# Substitutions in a minibinder against pyrimidine 5'-nucleotidase

The target, a pyrimidine 5'-nucleotidase from an Anaerolineae bacterium: MPIRYLLFDLDDTLYQRSAGVMAQIGRQIRHYIVETLGLAMDEADTLARRYHHDYGTSLQGLLANHQIDADKYLAFVHNFSLDMLAPNPALDDLLASLPVEKVIFTNADRAHAERVLQRLGIRRHFSQIIDVVAVDYVSKPNLPAYTGCLRLLNASADECVMIEDSGRNLQPAAALGMVTVLVDGAPDDRADYHIDTILELGPVIDAICADGACG

The starting 65-residue binder: MKVERTPEQRRERRERLREFFALQRERARLILSNGVNRSPRQLALFARRLELVDELEAQLEREEQ

Predicted starting complex, target first:
Amino acid sequence: MPIRYLLFDLDDTLYQRSAGVMAQIGRQIRHYIVETLGLAMDEADTLARRYHHDYGTSLQGLLANHQIDADKYLAFVHNFSLDMLAPNPALDDLLASLPVEKVIFTNADRAHAERVLQRLGIRRHFSQIIDVVAVDYVSKPNLPAYTGCLRLLNASADECVMIEDSGRNLQPAAALGMVTVLVDGAPDDRADYHIDTILELGPVIDAICADGACG
Amino acid sequence: MKVERTPEQRRERRERLREFFALQRERARLILSNGVNRSPRQLALFARRLELVDELEAQLEREEQ
Repeated sequence: MPIRYLLFDLDDTLYQRSAGVMAQIGRQIRHYIVETLGLAMDEADTLARRYHHDYGTSLQGLLANHQIDADKYLAFVHNFSLDMLAPNPALDDLLASLPVEKVIFTNADRAHAERVLQRLGIRRHFSQIIDVVAVDYVSKPNLPAYTGCLRLLNASADECVMIEDSGRNLQPAAALGMVTVLVDGAPDDRADYHIDTILELGPVIDAICADGACG
Repeated sequence: MKVERTPEQRRERRERLREFFALQRERARLILSNGVNRSPRQLALFARRLELVDELEAQLEREEQ
């Protein structure tokens, strides 16, 4: 099938993990649990890790076991400065060169995604942002997030390339038949392609398009 | 860059897919038994995960020949 969409994860994919954005989100999640559930910090940390394991993400576990407002959760955990990120002209040039429609597929909300993309200077390249809200508050790596994404795009999995930093989040994409690209992680055979930085994506897309049509 | 797979790596990948399907079933059952703050729509989405996993696993077995 011809490739119609490049599905980009946002956090730790369009900028390197070492920037520390996901570490800050993790701190905000623990603080959210402390303030909302009245737990001690060490108890909140334990709960967040347990929910990540048992439900795929802290949000999924919180929704399963507690009375929370998911929109307030999302606003809380993303409420911090993005000063650790900088504009990336090389990435702007790379994305402009890719001949396939580019879409964000993120476990964050749209507000966070807009802020990150603007900070990096790359917002203009993405025709859609498919956030956790758009897929009914179901997070990757849970399968309904992926089928919800495909439904919103009116696309089949074999028309999509998924670009992610997490082999765990690539596994459902691979199971559905997407082409998978791992960025900035240890080698992982759940991915069809592996690159060290997002800036190396060009040759990968060239190879994928040579094997099948793109556009 | 492109991941090339030996016959043994292909078998290992298929085994991991079966483990992934088992994990998806376990999570769906856990969520359905504990859906305290879930809308009927969200519960239906997780119930459909079980059907989807069965479909994907059947497809995997057909491809194995």

The binder's two helices lie across target Tyr55, Leu143, Pro144 and Ala175. The loop between them follows the target backbone at Leu63 and Ala64, while the N-terminal tail runs beside target Asp192 to His194. All structures and binding effects here are computed rather than measured.

Each candidate alters the parent, meaning the best binder so far.

## Phe20Met, Arg27Met and Arg38Tyr

Do these substitutions weaken or strengthen predicted binding?

Result: They strengthen it greatly, and this candidate becomes the parent. Binder Arg27 hydrogen-bonds to the backbone of target His53 but sits near target Arg168, another positive charge. Met27 instead rests against target Tyr55 and Asn142, plausibly relieving repulsion. Binder Tyr38 adds contact with target Ala64, while Met20 keeps target Gln171 and Pro172 but loses Leu143 and Ala175. No single substitution can take the credit.

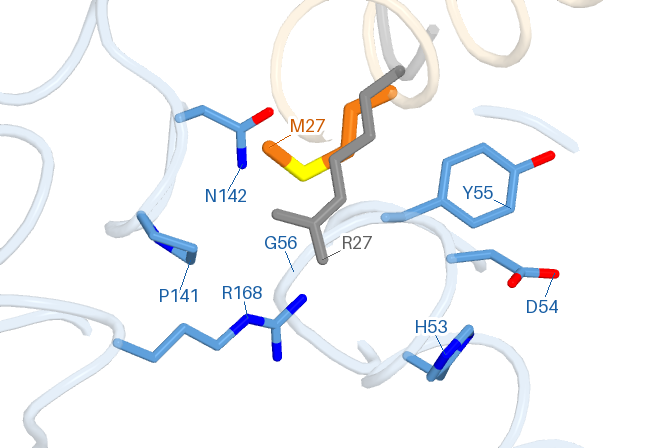
Arg27Met near target Tyr55, Asn142 and Arg168, with the old side chain gray, the new one orange and target residues blue. Only one of the repeated predictions is pictured each time, with dashes for its possible hydrogen bonds; the text follows the consensus of the predictions, so the two can differ.

## Met1Gly and Leu17Ala

Is this pair deleterious to predicted binding?

Result: Yes, deleterious, so the parent stays. Binder Met1 covers target Pro203 and Val204, and binder Leu17, in the first helix, meets target Ala175. Their small replacements hardly reach the target, so lost hydrophobic contact is a likely cause.

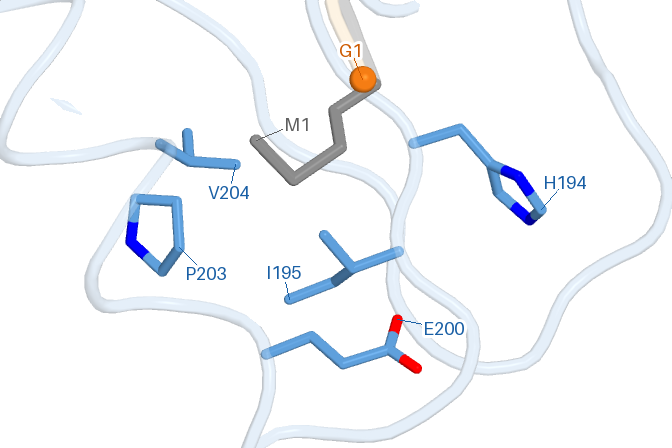
Met1Gly near target Pro203 and Val204.

## Met27Ile, Tyr38Phe and Leu56Val

Weaker or stronger: the binder with these substitutions?

Result: Far weaker in prediction, and the parent is retained. In the parent, these positions touch target Tyr55, Leu63 and Leu176, respectively, among others. The candidate cannot be placed reliably on the target, so contacts cannot explain the loss.

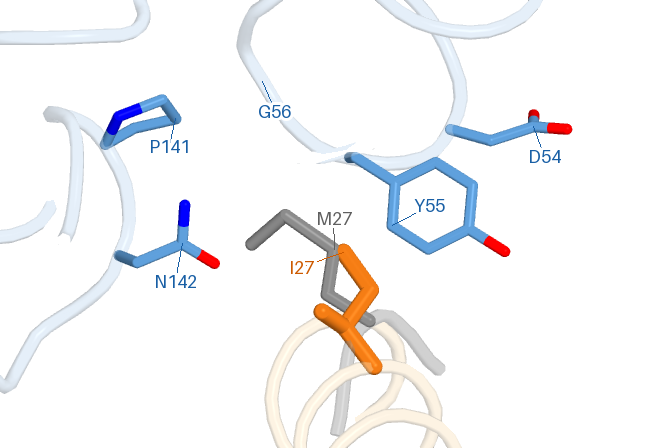
Met27Ile near target Tyr55 and Asn142.

## Met27Arg and Val36Phe

Would this pair weaken or strengthen the binder's modelled grip?

Result: It weakens the grip greatly, and the parent stands. Binder Arg27 hydrogen-bonds to the backbone of target His53 and Asp54, but returns a positive charge to the vicinity of target Arg168. Binder residue 36 only grazes target Gln67 before and after. Repulsion is therefore the likelier explanation, although the phenylalanine may contribute.

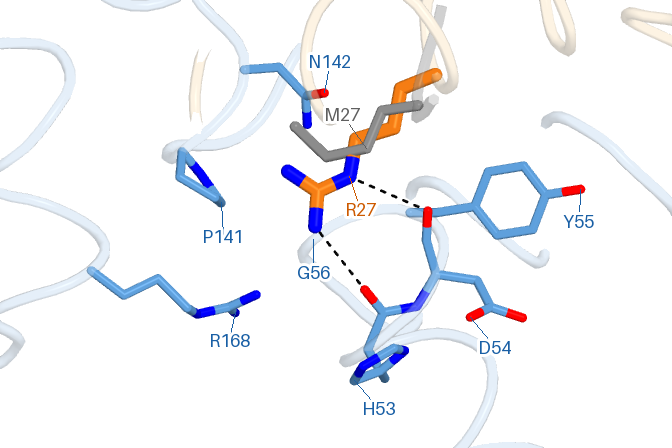
Met27Arg near target His53, Asp54 and Arg168.

## Glu12Arg and Arg49Gln

Do these substitutions weaken or strengthen computed binding?

Result: They strengthen it, and both are carried forward. Binder Arg12 just reaches target Asp189, an acidic neighbor that should suit it better than it suits glutamate. In the second helix, Gln49 touches less of the target than arginine but preserves the hydrogen bond to target Asn142. Binder Arg16 also gains a salt bridge to target Asp189. Either substitution could be responsible.

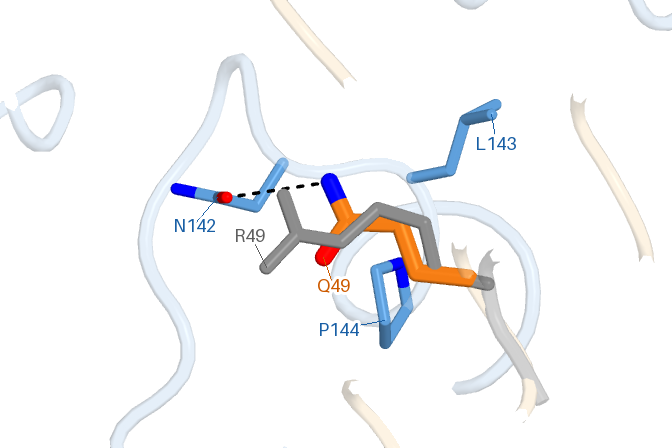
Arg49Gln near target Asn142, Leu143 and Pro144.

## Gln24Asn and Asn37Glu

Is this pair deleterious to binding?

Result: No, it is predicted to be neutral, and the parent stays. The shorter binder Asn24 still hydrogen-bonds to the backbone of target Pro141 and Leu143. In the binder's loop, Glu37 keeps the backbone pairing with target Leu63 but loses hydrogen bonds to target His66 and Ile68. A new backbone bond between binder Gly35 and target Ala64 may compensate.

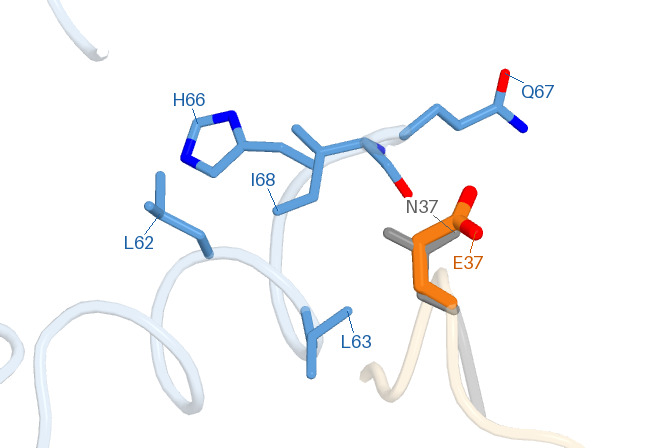
Asn37Glu near target Leu63, His66 and Ile68.

## Arg5Lys, Val36Ile and Leu52Met

Weaker or stronger: the binder carrying this set?

Result: Neither, by prediction, so the set is not adopted. These replacements conserve the chemistry: binder Lys5 keeps the salt bridge to target Asp192, and Ile36 keeps the backbone bond to target Ala64. Binder Met52 still meets target Leu143 and adds target Thr147.

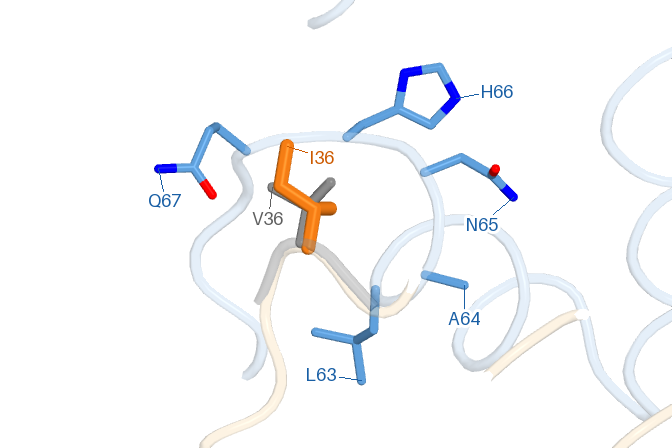
Val36Ile near target Ala64, Asn65 and His66.

## Val3Pro, Gln24Asn and Asn37Ser

Would these substitutions loosen or tighten the predicted grip?

Result: They tighten it, making this the new parent. Binder Pro3, which has no backbone NH, loses a hydrogen bond to target Asp192 but gains contact with target Tyr193. Binder Asn24 preserves glutamine's contacts. Unlike glutamate, binder Ser37 can donate a side-chain hydrogen bond, and it keeps the bonds to the backbone of target His66 and Ile68. Since Asn24 also appears in a neutral candidate, Pro3 or Ser37 may matter more, though neither is isolated.

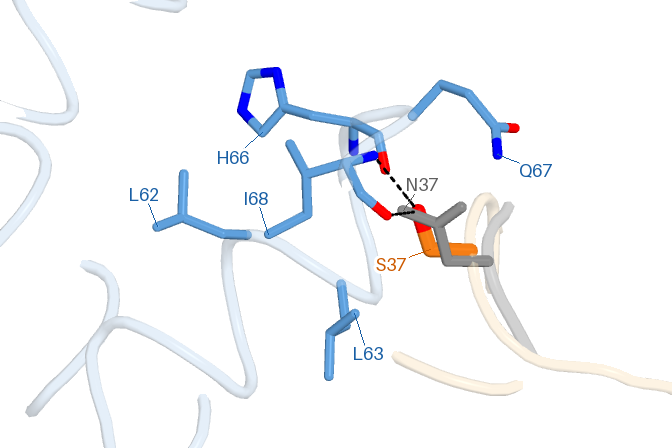
Asn37Ser near target Leu63, His66 and Ile68.

## Arg13Met and Tyr38Ile

Does this pair weaken or strengthen binding?

Result: Neither; predicted binding is steady, and the parent remains. Binder residue 13 is peripheral in both forms. Binder Ile38 gives up tyrosine's packing and hydrogen bond with target Tyr137 but stays against target Leu63, suggesting that the ring is dispensable.

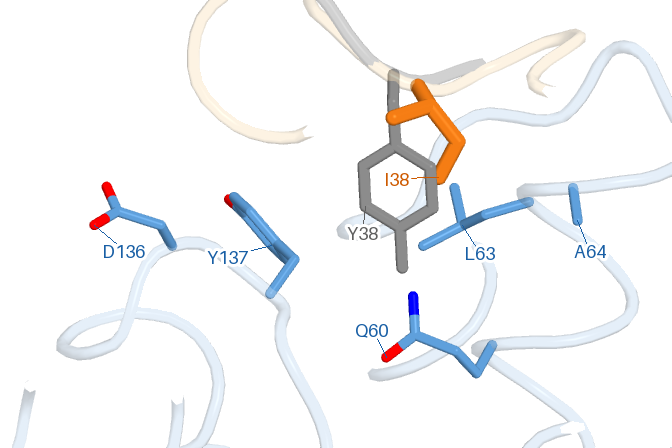
Tyr38Ile near target Leu63 and Tyr137.

## Arg12Glu, Met27His and Val36Gly

Is this combination deleterious to modelled binding?

Result: No, it is neutral, and the parent is kept. Binder His27 retains contact with target Tyr55 and adds hydrogen bonds to target His53, Gly56 and Asn142. Being mostly uncharged, it may escape the repulsion that arginine meets. These gains may offset the lost salt bridges to target Asp189 and the lost side-chain packing of binder Val36.

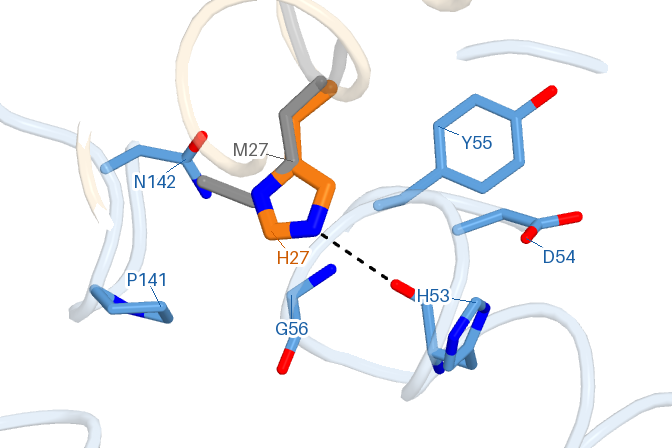
Met27His near target His53, Tyr55, Gly56 and Asn142.

## Arg16Met, Leu23Tyr and Tyr38Met

Weaker or stronger: the binder with these replacements?

Result: Neither, as computed, so the parent holds. Binder Tyr23 adds hydrogen bonds to target Arg168 and the backbone of target His53. Meanwhile, binder Met16 cannot form a salt bridge with target Asp189, and Met38 trades target Tyr137 for Ala64. Gains and losses may cancel.

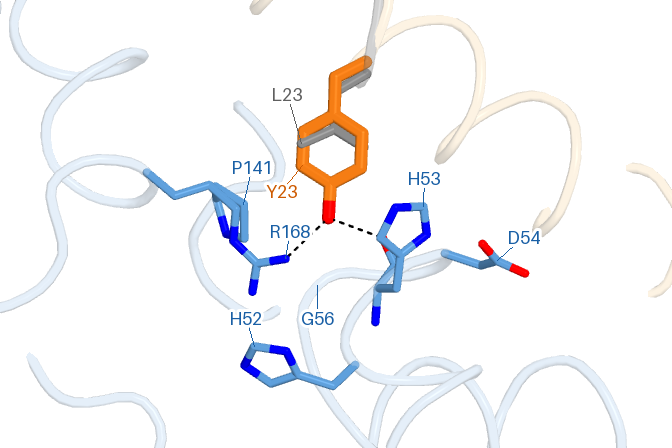
Leu23Tyr near target His53 and Arg168.

## Arg5Lys, Arg13Met and Leu23Ser

Would this set weaken or strengthen the binder's grip?

Result: Neither; the predicted grip is essentially unchanged, and the parent stays. Binder Lys5 loses the salt bridge to target Asp192 this time, Ser23 loses contact with target Arg168, and Met13 settles against target Asp189. The contacts do not show why the losses cost so little.

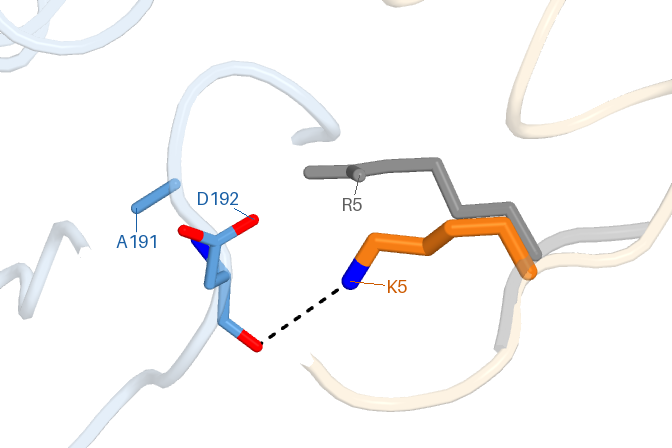
Arg5Lys near target Ala191 and Asp192.

## Arg16Ala, Phe21Tyr and Ile31Met

Do these substitutions weaken or strengthen expected binding?

Result: Neither; it is steady, and none is carried forward. Binder Ala16 forfeits the salt bridge to target Asp189, while Tyr21 makes fuller contact with target Ala175, perhaps compensating. Binder Met31 leaves target Gln60 but remains on target Tyr55.

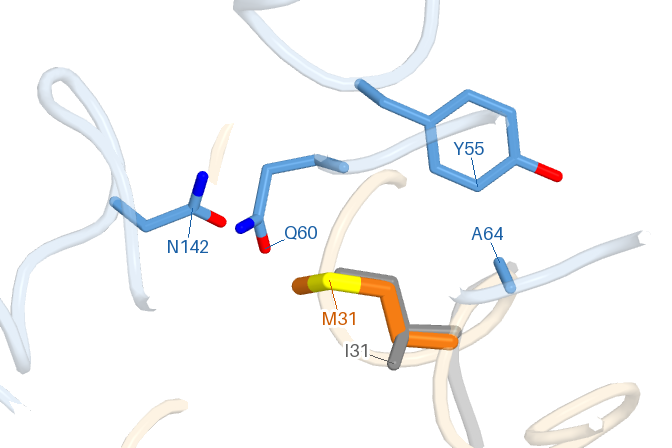
Ile31Met near target Tyr55 and Gln60.

## Arg16Gly, Ile31Val and Val36Gly

Is this set deleterious to predicted binding?

Result: No, it is neutral, and the parent stands. The glycines shed side-chain contacts, yet binder residues 16 and 36 keep their backbone hydrogen bonds to target Gln171 and Ala64, respectively. Binder Val31 still reaches target Tyr55. These surviving contacts may explain the tolerance.

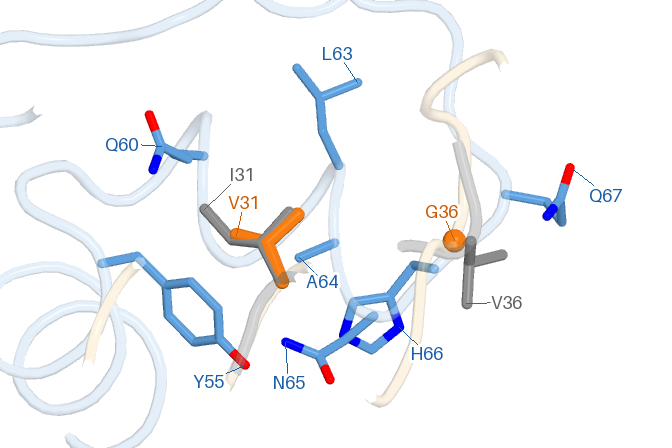
Val36Gly and Ile31Val near target Tyr55, Ala64 and Gln67.

## Pro3Lys and Arg5Tyr

Weaker or stronger: the binder with this altered tail?

Result: Neither, in prediction, so the parent is retained. Binder Lys3 exchanges proline's packing for a hydrogen bond to the backbone of target Asp192, and binder Tyr5 replaces a salt bridge to that residue with a hydrogen bond. Binder Arg13 takes over the salt bridge, possibly preserving the attraction.

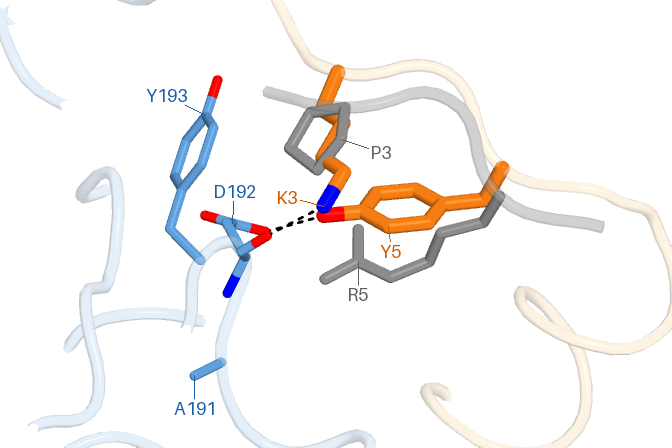
Pro3Lys and Arg5Tyr near target Asp192 and Tyr193.

## What the target wants from a binder

The best design overall carries Val3Pro, Glu12Arg, Phe20Met, Gln24Asn, Arg27Met, Asn37Ser, Arg38Tyr and Arg49Gln. It is predicted to bind far better than the start, with a confidently modelled interface.

Its sequence: MKPERTPEQRRRRRERLREMFALNREMARLILSNGVSYSPRQLALFARQLELVDELEAQLEREEQ

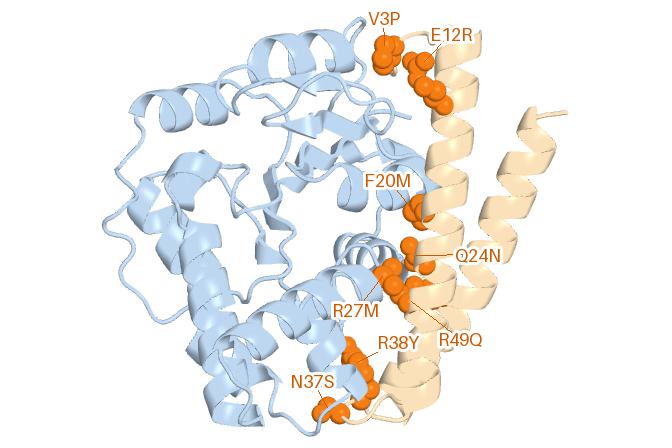
The final complex, with the target pale blue, the binder pale orange and side chains that differ from the start as orange spheres.

The predictions favor an uncharged residue at binder position 27, against target Tyr55 and near target Arg168. Methionine serves and histidine is tolerated, whereas arginine and isoleucine each appear in much poorer candidates, alongside other substitutions.

They also favor hydrophobic side chains at binder positions 17, 20, 52 and 56, over target Leu143, Pro172, Ala175 and Leu176. Amides at binder positions 24 and 49 suit hydrogen bonding to target Pro141 through Leu143. The connecting loop appears to rely on backbone pairing, with serine at 37 in the best design and several side chains tolerated at 36 and 38.

Positive residues at binder positions 5, 12 and 16 complement target Asp189 and Asp192, although individual salt bridges seem expendable. The predictions disfavor trimming binder Met1 and Leu17 together, and they caution against placing positive charge beside target Arg168.